Scientist: The target is a cupin domain protein from Peptoniphilus: MNPLFKGGDVATLKELITYEADTVAKKEIASNAGMKLILMAFDTGEKLSPHRAPANAILTILEGEGKVDYEGDAHELKAGDMIYFEEGGLHSVEAKGKMKMALMLMA

The starting minibinder is: MRIEVSNGNGLTLIAIGDEDGSTMIKVWYKGQKRWHTFMMAELNAENLRKFLDENEDVIVDEVAKDYSAEEKARIRADFRELKERLVAAVRAAE

Here is the predicted structure of the unmutated complex.
Amino acid sequence: MNPLFKGGDVATLKELITYEADTVAKKEIASNAGMKLILMAFDTGEKLSPHRAPANAILTILEGEGKVDYEGDAHELKAGDMIYFEEGGLHSVEAKGKMKMALMLMA
Amino acid sequence: MRIEVSNGNGLTLIAIGDEDGSTMIKVWYKGQKRWHTFMMAELNAENLRKFLDENEDVIVDEVAKDYSAEEKARIRADFRELKERLVAAVRAAE
């Protein structure tokens, strides 16, 4: 277990990560043998290029907007939206401005 | 951990595993405006090899999308060479 949090701690996920100029910032905030929870912050125009998901995953938009391609279908997502990835799923993620997301990888 | 490999043909691969264990892979090819960024599982030699093997076609297609079939074939060959070097370097750093 990542010791970043104790029982009873309350956090606002989007406040735990800050944008970094001209890149995608990332921060793993929790993990155990069955899952990792990673935050990512995309500066304007940043993206994850097409690749296959390393695990089953839930992607949730925390603020901003993005385009997610998944197995050939494009999805426009905004804060509060989620999309599910299966292990091996071909995807890309593109920020349409500044965007923050949470990624939960599940074993 | 940040390990970079490149050759004289313009292709560069970087593996960036931070202290929390999650990993970005970055690929750059000469003349391109941006790095291609990818996410993979925890950075170790086994996961890195699996990721690069599983994504070779997608990465090469993306990097070479504006280039000739001959150039794409060279990029693929360089990718395979650099993959072996990157995996070996990650293994040595484990």

Colleague: All structures and outcomes here come from computational prediction, not from measurement.

Scientist: What does Ile3→Val do in the binder's first strand?

Colleague: Ile3 has no steady contact with the target, and the mutation is predicted to be tolerated. Valine makes none either, which probably explains the lack of effect. The starting design stays.

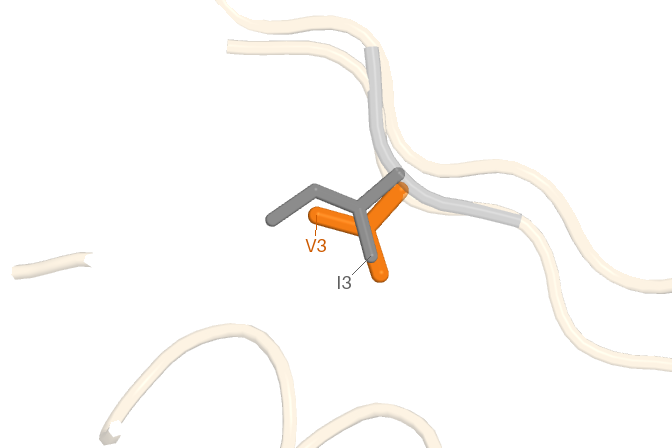
Binder Ile3→Val, with the old side chain gray and the new one orange; target residues, blue in the close-ups, are too distant to appear here. Each close-up shows one of several predicted models, with close polar atoms joined by dashes; the discussion ignores those that don't recur across predictions.

Scientist: And His36→Lys, in strand 4?

Colleague: The histidine only grazes target Ser49. This design is expected to be a stronger binder and becomes the best design so far. Lysine also just grazes Ser49, so the local contacts don't explain the gain, although elsewhere binder Ser22 picks up a hydrogen bond to target Glu28.

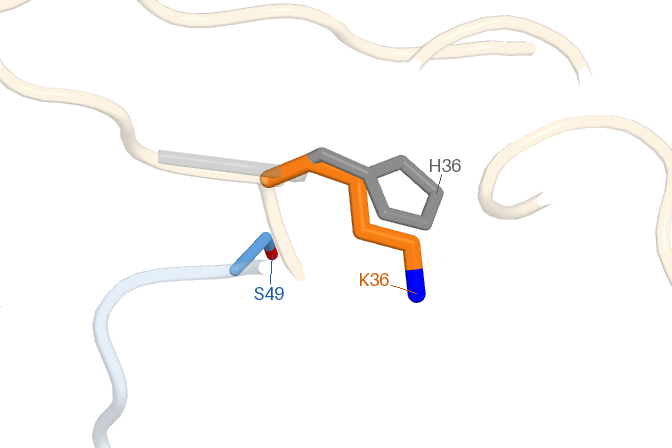
Binder His36→Lys beside target Ser49.

Scientist: With that lysine carried forward, what about Arg34→Glu?

Colleague: This loop arginine rests against target Gly45 and forms a salt bridge with target Glu46. The mutation is predicted to impair binding, so arginine stays. Glutamate merely brushes target Lys47, and the likely cost is trading the salt bridge for a negative charge near Glu46.

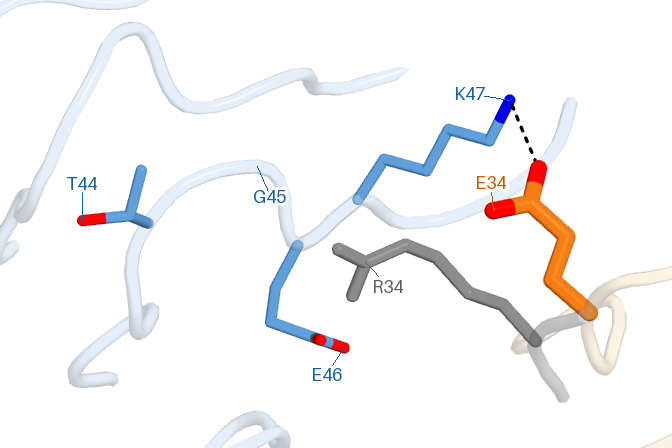
Binder Arg34→Glu with target Thr44, Gly45, Glu46 and Lys47.

Scientist: How does the binder fare with Lys26→Ser + Lys36→Gln + Ala41→Gly?

Colleague: Its Lys26, in strand 3, hydrogen-bonds to target Thr23, while its Lys36 and loop residue Ala41 lightly touch target Ser49 and Pro54, respectively. The combination is predicted to be damaging and is dropped. Gln36 packs against Ser49, but Ser26 and Gly41 have no lasting target contacts. Losing the bond to Thr23 may matter, though no single mutation can be blamed.

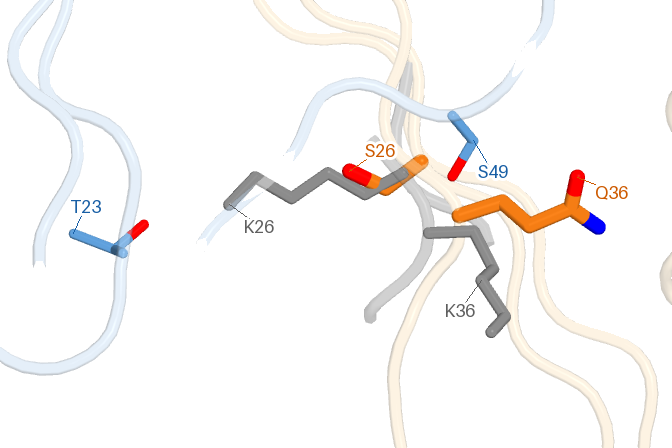
Binder Lys36→Gln + Lys26→Ser with target Thr23 and Ser49.

Scientist: What happens with Glu42→Pro + Tyr67→His + Arg76→Lys?

Colleague: Binder Glu42 and Tyr67 lie in loops and Arg76 in helix 2, none in steady contact with the target. The design is expected to be a weaker binder and isn't kept. Of the new residues, only proline reaches the target, at its Lys36. These contacts leave the loss unexplained.

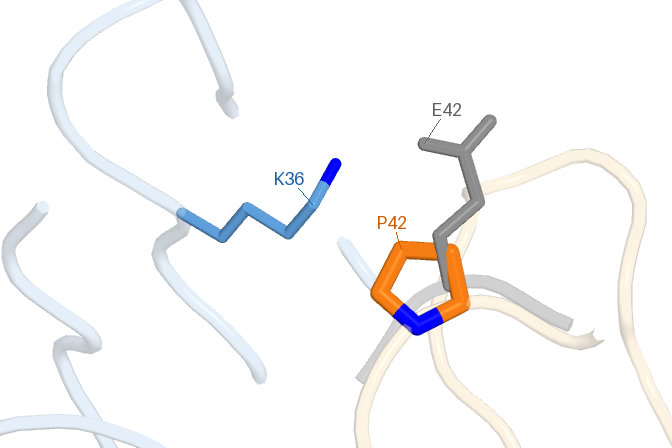
Binder Glu42→Pro beside target Lys36.

Scientist: What about Phe38→Leu, in strand 4?

Colleague: The ring lies against target Ser49, Pro50 and His51. Leucine is predicted to be advantageous, making this the best design so far. It keeps only the His51 contact, but binder Lys36 now packs against Ser49 and binder Val58 against Pro50. A smaller hydrophobic side chain may let those neighbors settle closer.

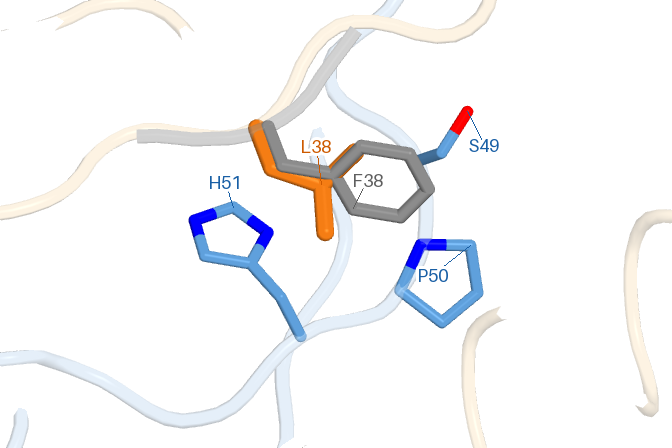
Binder Phe38→Leu with target Ser49, Pro50 and His51.

Scientist: And from there, Leu38→Met?

Colleague: Replacing the leucine that sits against target His51 is predicted to leave binding about the same, so leucine stays. Methionine touches both His51 and target Ser49. Its flexible, nonpolar chain seems to fill the same role.

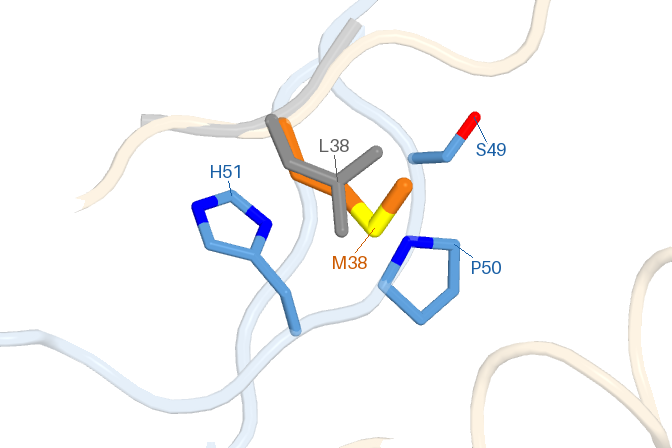
Binder Leu38→Met with target Ser49, Pro50 and His51.

Scientist: How about Leu38→Phe + Met40→Ala + Phe79→Leu?

Colleague: Binder Leu38 contacts target His51, binder Met40 in the same strand skims target Pro54, and binder Phe79 in helix 2 has no steady target contact. The set is predicted to be severely damaging and is discarded. Phe38 again covers target Ser49, Pro50 and His51, Ala40 still skims Pro54, and Leu79 stays clear. Restoring phenylalanine undoes an earlier gain, and the two smaller side chains might loosen the binder's own packing, but their shares can't be separated.

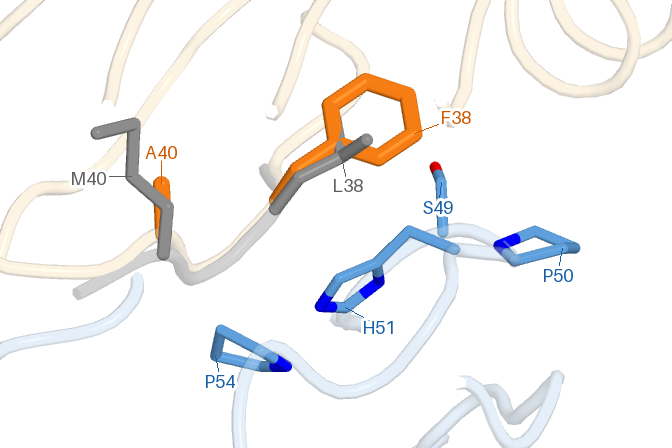
Binder Leu38→Phe + Met40→Ala with target Ser49, Pro50, His51 and Pro54.

Scientist: What does Leu38→Asn do?

Colleague: It swaps the nonpolar contact with target His51 for a polar side chain of similar size. This is predicted to impair binding, and leucine remains. The binder shifts, bringing asparagine against target Lys26. Binder Arg34 loses its salt bridge to target Glu46, and binder Thr37 its backbone hydrogen bond with target Ser49. A hydrophobic residue here probably helps keep the strand aligned.

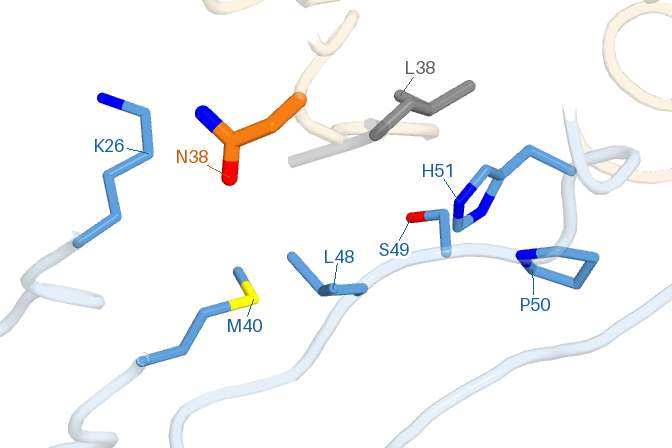
Binder Leu38→Asn with target Lys26, Met40, Leu48, Ser49, Pro50 and His51.

Scientist: And Phe51→Tyr, in the binder's first helix?

Colleague: That phenylalanine also leans on target His51. With tyrosine, the design is expected to be a far weaker binder and is set aside. The new ring makes only glancing contact with target His51 and Arg52. Perhaps the added hydroxyl lacks room or is costly to bury.

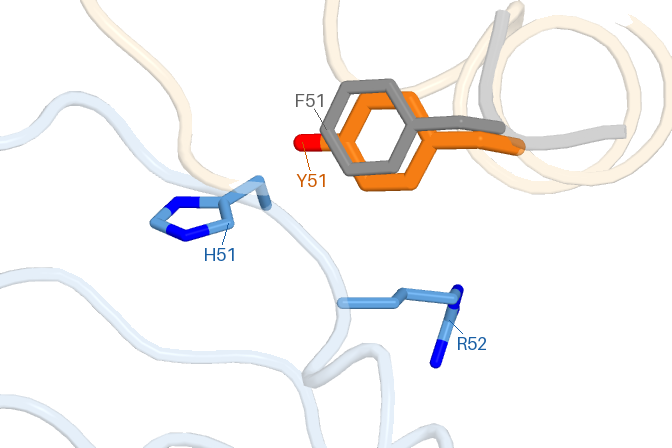
Binder Phe51→Tyr with target His51 and Arg52.

Scientist: What comes of Thr37→Gln, in strand 4?

Colleague: Threonine packs against target Leu48 and pairs backbone to backbone with target Ser49. The mutation is predicted to be tolerated, but isn't carried forward. Glutamine keeps the pairing and trades the Leu48 contact for hydrogen bonds to the target's Glu46 and Lys47 backbone. Such bonds may gain little because they replace bonds to water.

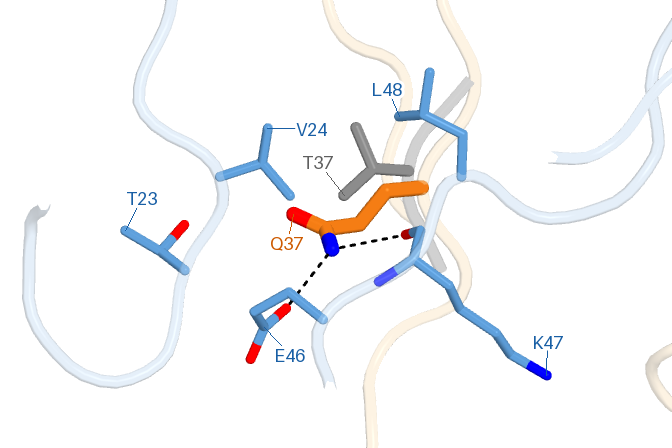
Binder Thr37→Gln with target Thr23, Val24, Glu46, Lys47 and Leu48.

Scientist: What about Thr23→Tyr, in the binder's third strand?

Colleague: This threonine hardly reaches target Lys26. Tyrosine is predicted to be damaging, so threonine stays. The larger residue is just as marginal there, offering no direct explanation. Elsewhere, a salt bridge between binder Glu42 and target Lys36 disappears, which may contribute.

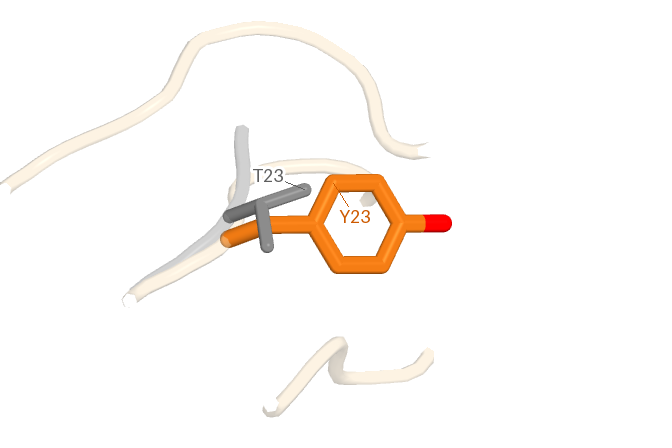
Binder Thr23→Tyr, with no target residue near enough to be drawn.

Scientist: And Glu42→Pro by itself?

Colleague: In the best design so far, this loop glutamate both packs against target Lys36 and forms that salt bridge. Proline is predicted to impair binding and isn't kept. It preserves the packing but cannot pair with the charge, a plausible cause, although its rigid backbone could also matter.

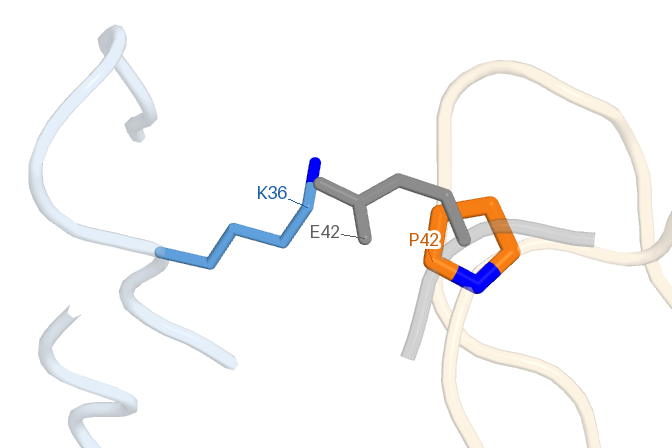
Binder Glu42→Pro next to target Lys36.

Scientist: How does Glu62→Lys fare, in helix 1?

Colleague: The glutamate rests on target Pro50, and in the starting design it also forms a salt bridge with target Lys47. The mutation is predicted to be highly damaging, so glutamate stays. The binder can no longer be placed reliably on the target, leaving its contacts unknown. Repulsion from Lys47 is a reasonable guess.

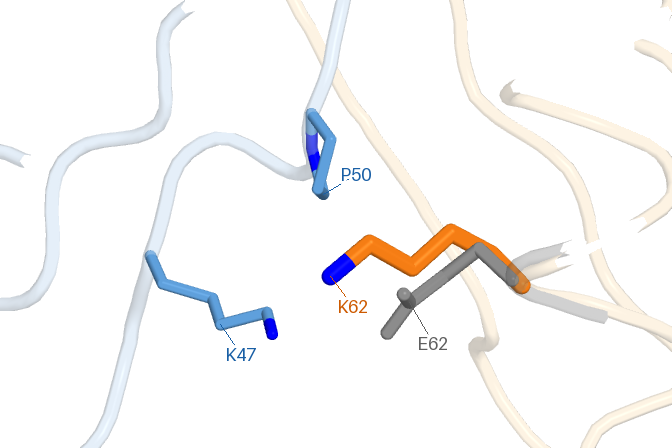
Binder Glu62→Lys, laid onto the earlier design's pose, with target Lys47 and Pro50.

Scientist: What about Gly21→Arg + Glu42→Ile + Asn55→Asp?

Colleague: Binder Gly21, in a loop, brushes target Glu28 and Lys36, and binder Glu42 pairs with that lysine. Binder Asn55, in helix 1, touches target His51 and hydrogen-bonds to the backbone of target Arg52. The design is expected to be a much weaker binder and is dropped. Arg21 packs against Glu28, Ile42 touches Lys36 without a salt bridge, and Asp55 keeps asparagine's contacts while also packing against Arg52. The lost bridge may contribute, but the contacts don't account for so large a drop.

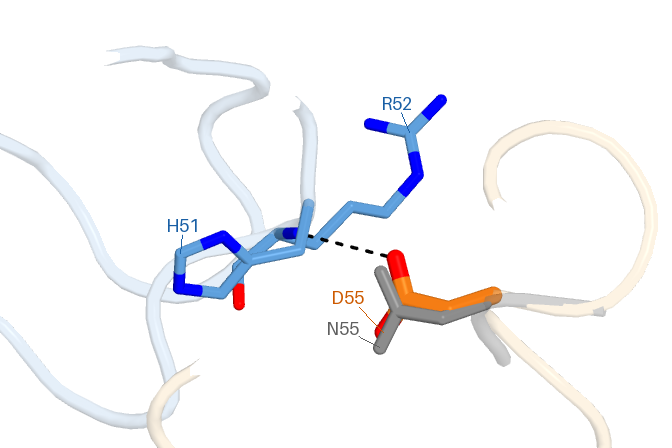
Binder Asn55→Asp with target His51 and Arg52.

Scientist: And Ser22→Thr + Met39→Ile + Val58→Ala?

Colleague: Binder Ser22, in a loop, hydrogen-bonds to target Lys26 and touches target Ile38. Binder Met39, in strand 4, lies against target Lys26, Met40 and Leu48, with its backbone hydrogen-bonded to target His51. Binder Val58, in helix 1, meets target Pro50 and Leu90. Together the mutations are predicted to improve binding, and all are kept.

Thr22 retains serine's contacts, adding hydrogen bonding to target Glu28 and packing against target Lys36. Ile39 gives up only the Lys26 contact, and Ala58 only Leu90. The branched threonine and isoleucine may steady the local backbone, but no mutation can be credited alone.

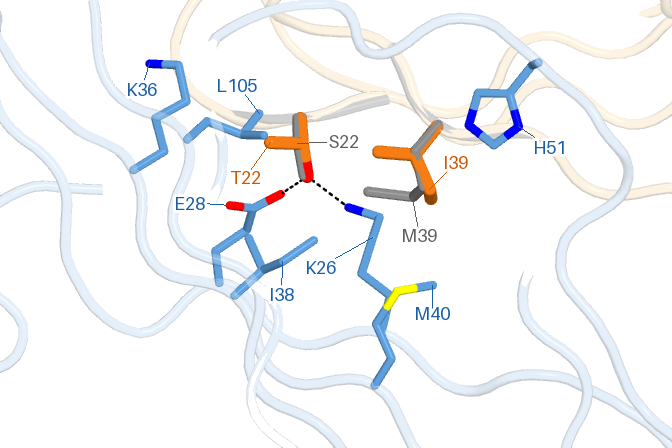
Binder Met39→Ile + Ser22→Thr with target Lys26, Glu28, Lys36, Ile38, Met40, His51 and Leu105.

Scientist: Which design is best overall?

Colleague: The one carrying Ser22→Thr + His36→Lys + Phe38→Leu + Met39→Ile + Val58→Ala. Its interface is modeled with confidence, and it is expected to be a far stronger binder than the starting design. Its sequence is: MRIEVSNGNGLTLIAIGDEDGTTMIKVWYKGQKRWKTLIMAELNAENLRKFLDENEDAIVDEVAKDYSAEEKARIRADFRELKERLVAAVRAAE

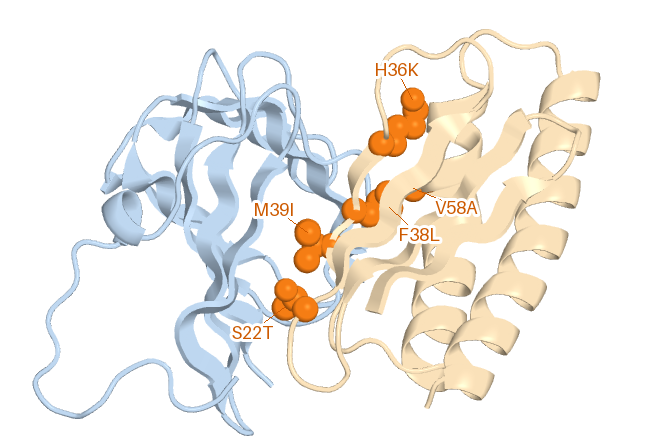
The final complex, with the target pale blue, the binder pale orange and side chains that differ from the start as orange spheres.

Scientist: So what does this target want from a binder?

Colleague: The predictions favor a strand whose backbone pairs with target Ser49, through threonine or glutamine at binder position 37. Against target His51, they favor leucine or methionine at binder position 38 and phenylalanine at 51. They also favor complementary charges, with binder Arg34, Glu42 and Glu62 facing target Glu46, Lys36 and Lys47, respectively. On the binder, lysine is preferred to histidine at 36, while Thr22, Ile39 and Ala58 are supported only as a group.

The binder changes they disfavor are charge reversal at 34 or 62, phenylalanine or asparagine at 38, tyrosine at 23 or 51, and proline at 42. Well-fitted nonpolar side chains and matched charges appear to matter more for predicted binding than simply adding contacts.